Nanobody design against a Nocardia 8-oxo-dGTP diphosphatase

The target was an 8-oxo-dGTP diphosphatase from Nocardia, or possibly one domain of it. The site consisted mostly of loops, with a few strand residues.

Target sequence: MAREGTQILMINAHDEVLMYLRDDFPHIPYPNMWAIPGGMLEAGETPHDCVIREIKEEMDIALDPNRVVHAMTHERDFGIEHSYATRIELDIEAITLTEGQRLKWFTRDEAAATRLAYADNQVIEEFFEESRHLAELGEA

Starting nanobody (VHH), 116 residues: EVQLVESGGGLVQPGRSLTLSCAASGFTVSIYWMGWYRQAPGKQRELVAAIQDGLTNYADSVKGRFTISRDNAKNSIYLQMNSLRPEDTALYYCAAIDEFERLQYWGQGTQVTVSS

This is the structural model for those sequences.
Amino acid sequence: MAREGTQILMINAHDEVLMYLRDDFPHIPYPNMWAIPGGMLEAGETPHDCVIREIKEEMDIALDPNRVVHAMTHERDFGIEHSYATRIELDIEAITLTEGQRLKWFTRDEAAATRLAYADNQVIEEFFEESRHLAELGEA
Amino acid sequence: EVQLVESGGGLVQPGRSLTLSCAASGFTVSIYWMGWYRQAPGKQRELVAAIQDGLTNYADSVKGRFTISRDNAKNSIYLQMNSLRPEDTALYYCAAIDEFERLQYWGQGTQVTVSS
């Protein structure tokens, strides 16, 4: 049975993407690697509702649902992955994560030079390759 | 019931090769984070190599020498270990991890000893 997950490219006014550093435990996937924030759908949840709930739970940030835009959906071996995006400004030093070590803004070039968790290198590059993705987000 | 059974360990001389196998039952390897871990006496268990969704990861100490692979038809993963060194001596475990359901499955381990 295919499972469904979501993640979100939170993009600031400088077109940098918010990444979180996964905990450095040997018993978790992709330990100590940078990843796009997200999580798995709960029963009866839409992907849009899921991604908003996950960011609230992980970072205590209430995303504006009207500014959270679907970007891509991928079929992965482990399930379906829905990638969303939103334009947002955050004081990441003020955020307390419930999981992970810390947050960092990555430029497109920084992300391309870093081996990211999951298929996140592909997701970020695909997002920026199509000018429509940024256009759909509007301005901060 | 999920089971992971490792095989292929043994005593080898430095510079030689070994192939470890991990046969899985009760789940499909392609949907999990599948990894080889090792634990030497007095050390913490460390990730050696992993595979999920066609993507592989390696510890720096084994990069270029070890190769993880997956055979979906046999529901198995493998670790090809080339140019073995004494510091590769450890008990090697196969693991399947489902982070989202918070499930972990571990094999019993297979001993690899590299000694002249």

The target offered a proline-rich loop from P26 to P31, nonpolar surface at M40, F78, Y118 and A119, and charges including R3, R22, R76 and D77. Numbering ran sequentially along each chain, without an antibody scheme. All structures and binding changes were computed, not measured. Each trial modified the incumbent, the best design so far, and was compared with it.

Trial 1 was S30T in CDR1, where the serine only grazed target D77. With threonine swapped in, the nanobody ended up a far weaker predicted binder. No reliable pose emerged, and so marginal a contact did not explain the loss.

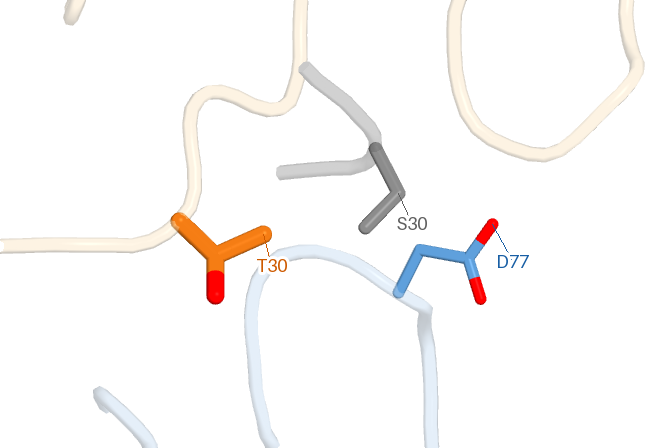
S30T laid onto the earlier design's pose near target D77, with the old side chain gray, the new one orange and target residues blue. Throughout, dashed lines are the polar contacts of just the one model drawn; the text follows the consensus of the predictions, so the two can differ.

Trial 2 was Q52E in CDR2, where the glutamine lay against target Y30 and hydrogen-bonded to it. Following the swap, the complex showed severely impaired predicted binding. The nanobody could not be placed with confidence. Glutamate has nearly the same shape, so its charge or the missing amide donor was probably responsible.

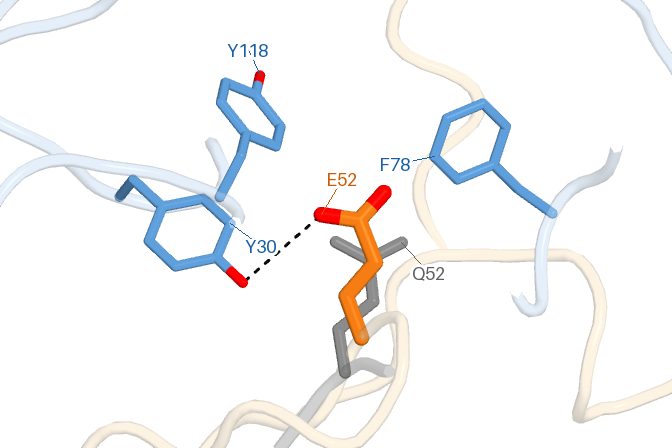
Q52E with target Y30, F78 and Y118.

Trial 3 was G54H/Q104T. Binder G54 in CDR2 brushed target D77, and binder Q104 in CDR3 brushed target H27. The variant was predicted to bind far less tightly than the incumbent. Its pose was uncertain. Replacing glycine may have strained CDR2, but neither swap was tested separately.

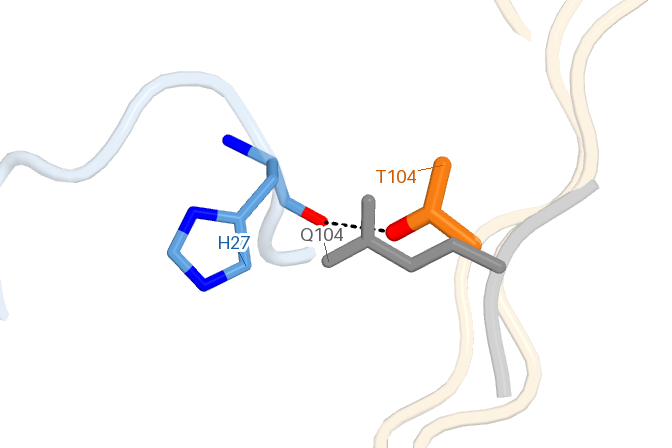
Q104T with target H27.

Trial 4 was W33M in CDR1, where the tryptophan rested on target P29, Y30 and P31. With methionine in place, the modelled binder ended up much weaker. No dependable pose was found. Prolines pack well against aromatic faces, which a flexible methionine probably could not imitate.

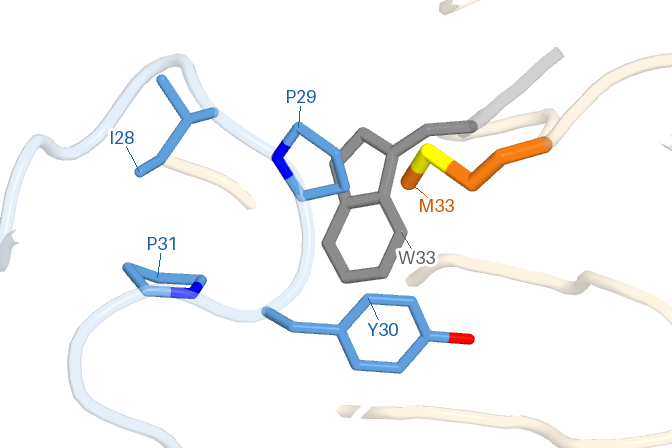
W33M with target I28, P29, Y30 and P31.

Trial 5 was F100D in CDR3, where the phenylalanine leaned on target M40. Following the swap, computed binding was greatly impaired. The new contacts were unresolved, though a small carboxylate would be a poor partner for a nonpolar methionine.

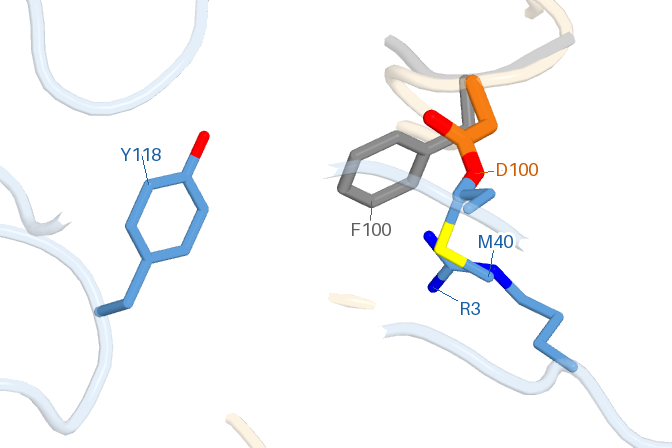
F100D with target R3, M40 and Y118.

Trial 6 was D98S in CDR3, where the aspartate formed a salt bridge with target R3. Taken alone, this swap was expected to leave binding far looser than the incumbent's. The pose was unreliable, plausibly because neutral serine could not replace the charge pair.

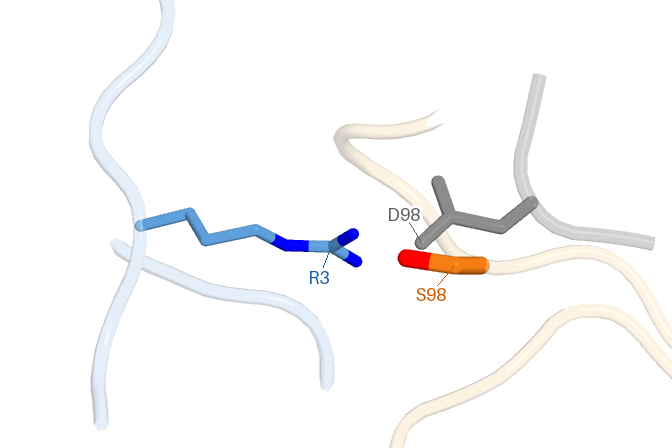
D98S laid onto the earlier design's pose, with target R3.

Trial 7 was Q52Y, again replacing the glutamine that packed against and hydrogen-bonded to target Y30. With tyrosine swapped in, the nanobody ended up a stronger predicted binder and became the incumbent. The ring lacked that hydrogen bond but touched target Y30, F78 and Y118, suggesting that broader aromatic packing more than compensated. Binder D53 gained a salt bridge to target R76 while losing its packing against target D77, and binder R102 paired internally with E99. In the framework, Y37 lost its hydrogen bond to the target P26 backbone, and L47 lost contact with target P31.

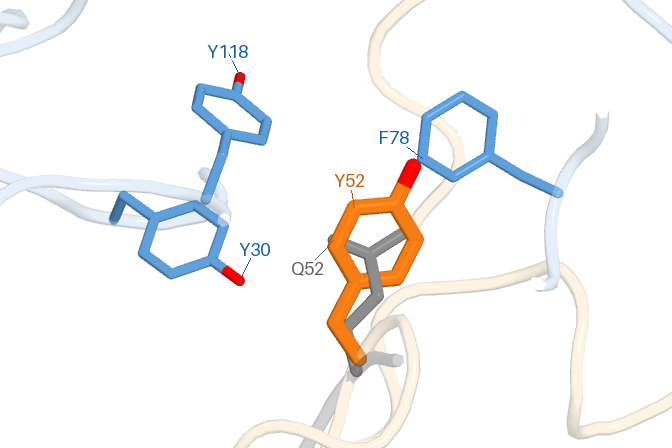
Q52Y with target Y30, F78 and Y118.

Trial 8 added W33Y to the Q52Y design, in which the tryptophan lay against target P29 and Y30. Following the swap, predicted binding was essentially unchanged, and W33 was retained. Tyrosine kept both contacts and added a hydrogen bond to the target Y30 backbone. Set beside the methionine result, this suggested that an aromatic face was what mattered.

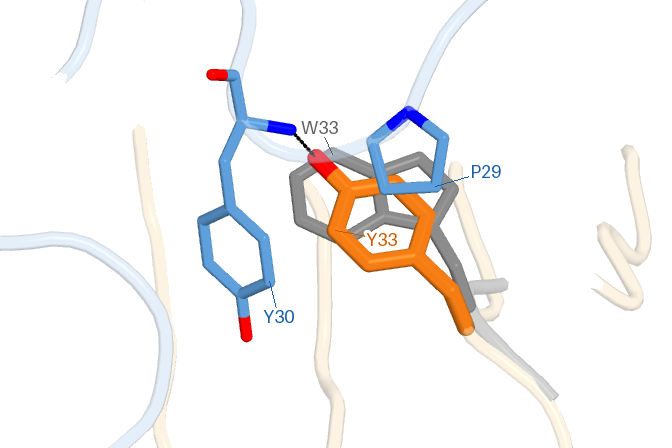
W33Y with target P29 and Y30.

Trial 9 was D53Q in CDR2. The aspartate packed against target R76 and F78, formed a salt bridge with R76, and hydrogen-bonded to the backbone of target D77 despite their like charges. The variant was modelled as binding much less tightly than the incumbent. It had no trustworthy pose. Any relief from repulsion was apparently outweighed by losing the short acid's interactions.

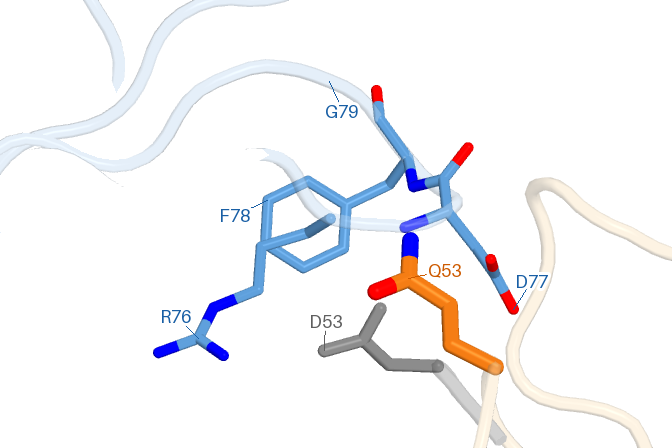
D53Q laid onto the earlier design's pose, with target R76, D77, F78 and G79.

Trial 10 was F100W, enlarging the ring that rested on target M40. With tryptophan there, the binder ended up far weaker in the prediction. Its placement was uncertain. Since aspartate had also fared badly, the position seemed to need both nonpolar character and a limited size.

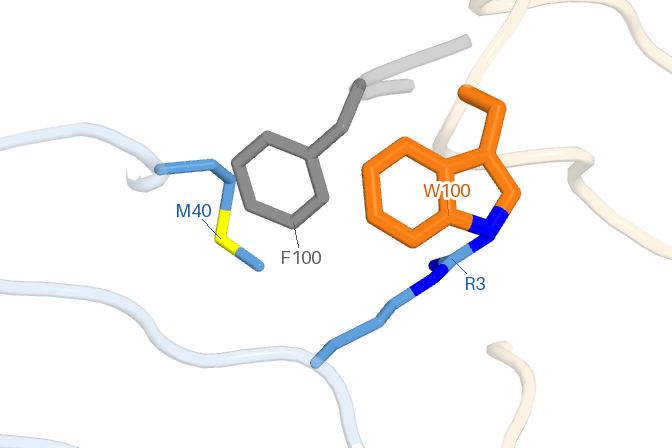
F100W laid onto the earlier design's pose, with target R3 and M40.

Trial 11 was Y32F/Y52H. Binder Y32 in CDR1 scarcely reached target R3, while binder Y52 sat against target Y30, F78 and Y118. Following the pair of swaps, the complex showed greatly improved predicted binding, and both were carried forward. H52 kept all the aromatic neighbors and restored the hydrogen bond to target Y30, whereas F32 made no lasting target contact. Binder W33 regained target P31, binder Y37 recovered its bond to the target P26 backbone, and binder L55 reached target Y118. The internal pairing of R102 with E99 disappeared. Histidine may have combined tyrosine's packing with glutamine's hydrogen bonding, but no variant separated its contribution from that of F32.

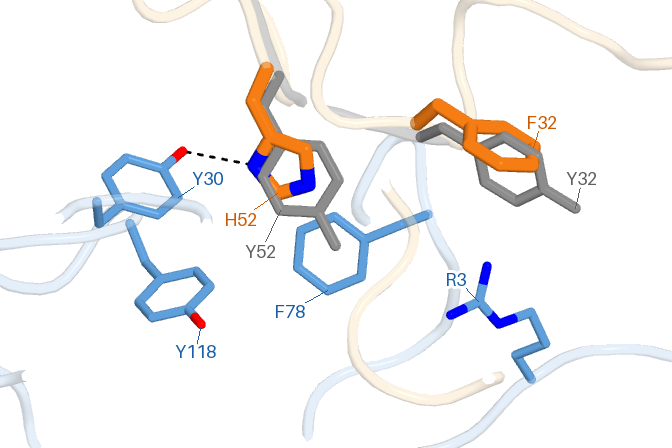
Y32F/Y52H with target R3, Y30, F78 and Y118.

Trial 12 was E99L in CDR3. The glutamate formed a salt bridge with target R22, hydrogen-bonded to target Y118 and lay against target P29. On its own, the swap was predicted to make binding much looser than the new incumbent's. Leucine kept only the P29 contact. Binder F100 picked up target R3, but binder W33 and I97 lost target P31 and H27, respectively. Nonpolar packing apparently could not replace the carboxylate's polar bonds.

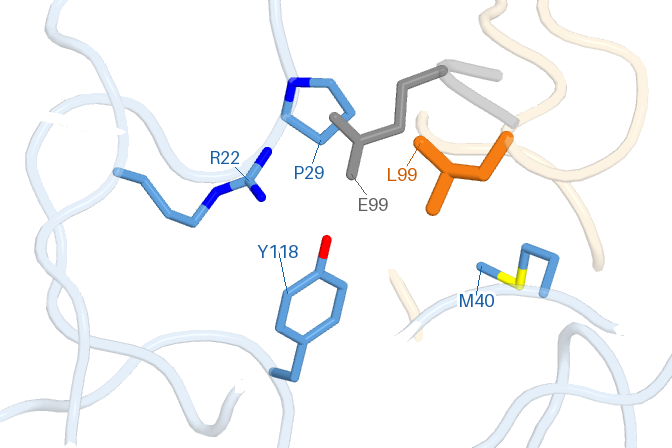
E99L with target R22, P29, M40 and Y118.

Trial 13 was L55F in CDR2, where the leucine nestled against target Y118 and A119. With phenylalanine swapped in, the nanobody ended up a weaker predicted binder. The ring touched target Y30, M33 and R115 instead, while binder F100 gained target Y118. The larger side chain probably did not fit where leucine had, and its new contacts were worth less.

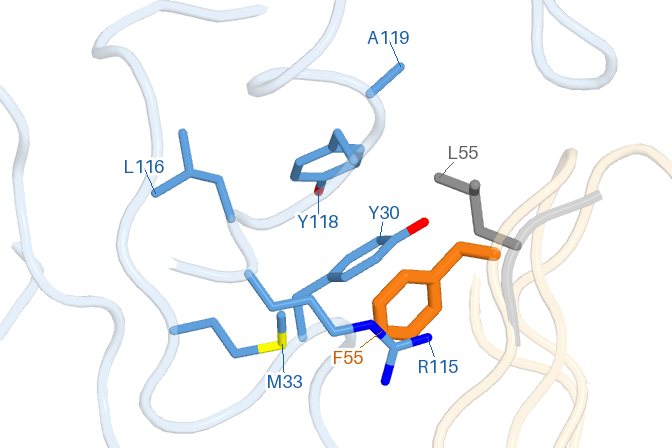
L55F with target Y30, M33, R115, L116, Y118 and A119.

Trial 14 was E99D, shortening the acid that engaged target R22, P29 and Y118. Following the swap, the modelled complex showed impaired binding. Aspartate kept the salt bridge and the P29 packing but lost the hydrogen bond to Y118. The setback was milder than with leucine, suggesting that charge and reach both contributed.

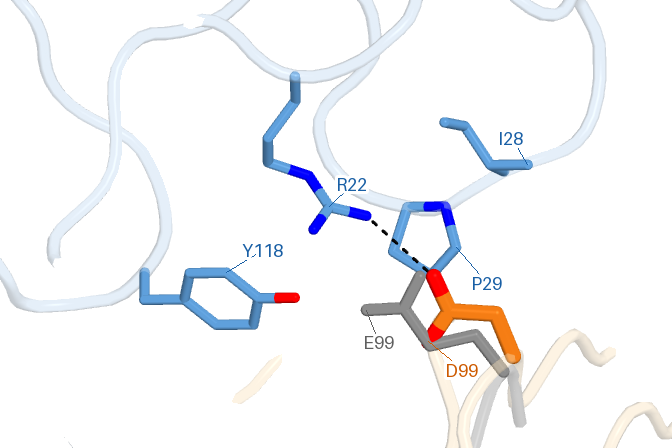
E99D with target R22, I28, P29 and Y118.

Trial 15 was I97V in CDR3, where the isoleucine pressed against target H27 and P29. The variant was expected to bind far less tightly than the incumbent. No reliable pose emerged. Removing one carbon may have loosened the fit, though the contacts did not explain so large a drop.

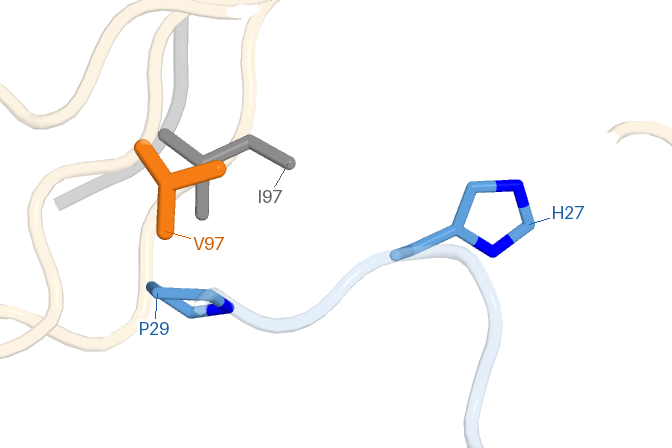
I97V with target H27 and P29.

Trial 16 was T56L in CDR2, where the threonine's backbone hydrogen-bonded to target R115. With leucine in place, the binder ended up weaker by computation. The backbone bond survived, so the contacts left this result unexplained.

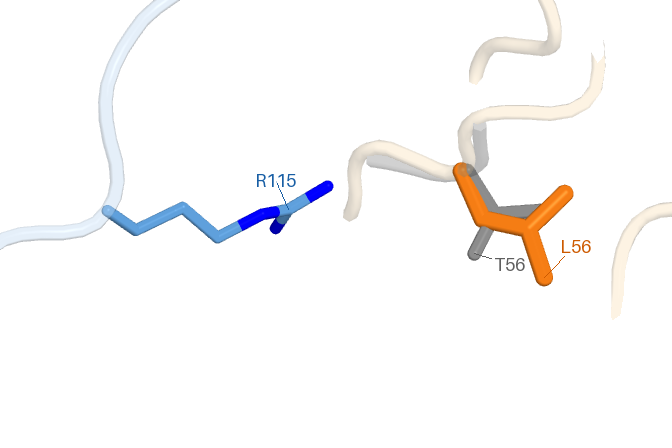
T56L with target R115.

Trial 17 was H52V, replacing the ring that hydrogen-bonded to target Y30 and packed among target Y30, F78 and Y118. Following the swap, predicted binding was severely impaired. The pose was uncertain, but valine has no side-chain hydrogen-bonding group and probably lacked the reach to span these rings.

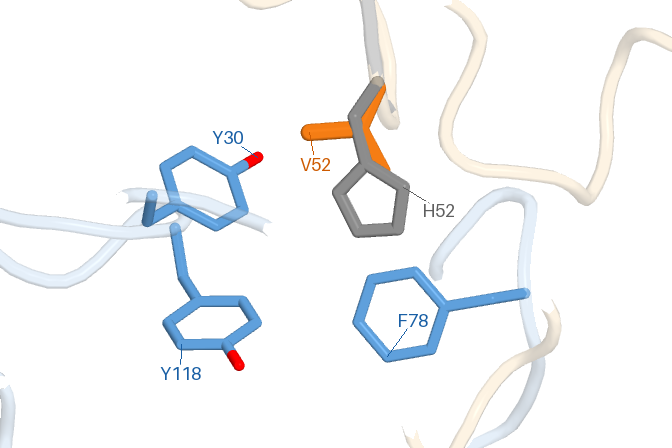
H52V laid onto the earlier design's pose, with target Y30, F78 and Y118.

Trial 18 was H52K, at the same histidine between target Y30, F78 and Y118. Taken alone, the swap was predicted to leave binding far looser than the incumbent's. The variant could not be positioned reliably. Together with the glutamate result, this suggested that the aromatic cluster disfavored a flexible side chain of either charge.

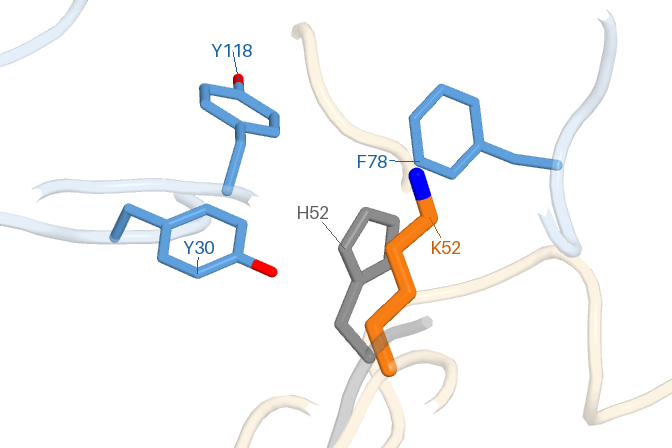
H52K laid onto the earlier design's pose, with target Y30, F78 and Y118.

The best design overall came from trial 11. It differed from the start by Y32F/Q52H, had a confidently modelled interface, and was predicted to bind far better.

Final sequence: EVQLVESGGGLVQPGRSLTLSCAASGFTVSIFWMGWYRQAPGKQRELVAAIHDGLTNYADSVKGRFTISRDNAKNSIYLQMNSLRPEDTALYYCAAIDEFERLQYWGQGTQVTVSS

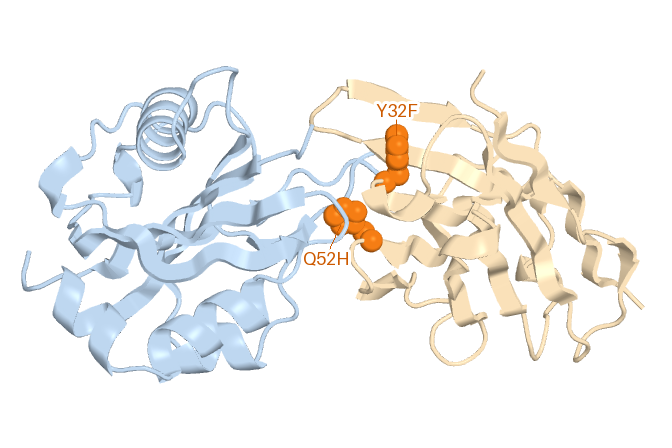
The whole final complex, with the target pale blue, the binder pale orange and the Y32F/Q52H side chains as orange spheres.

Against this target, the predictions favored a ring at binder position 52 among target Y30, F78 and Y118, best of all a hydrogen-bonding histidine accompanied by F32. They also favored tryptophan or tyrosine at binder position 33 against the proline-rich loop. Nonpolar contacts appeared sensitive to size, with binder I97 preferred on target H27 and P29, binder L55 on target Y118 and A119, and binder F100 on target M40.

The favored polar side chains were mainly acids: binder D53 beside target R76 and the D77 backbone, binder D98 at target R3, and binder E99, long enough to reach both target R22 and Y118. Binder I31, Y37 and R70 also engaged target F78, P26 and D77, respectively, but were never varied.

The predictions argued against neutralizing those acids, shortening E99, resizing the nonpolar contacts, removing the ring at position 33, or putting a charge or a small aliphatic group at position 52. They also disfavored S30T, T56L and G54H/Q104T, so a binder side chain with little target contact was not necessarily free to change.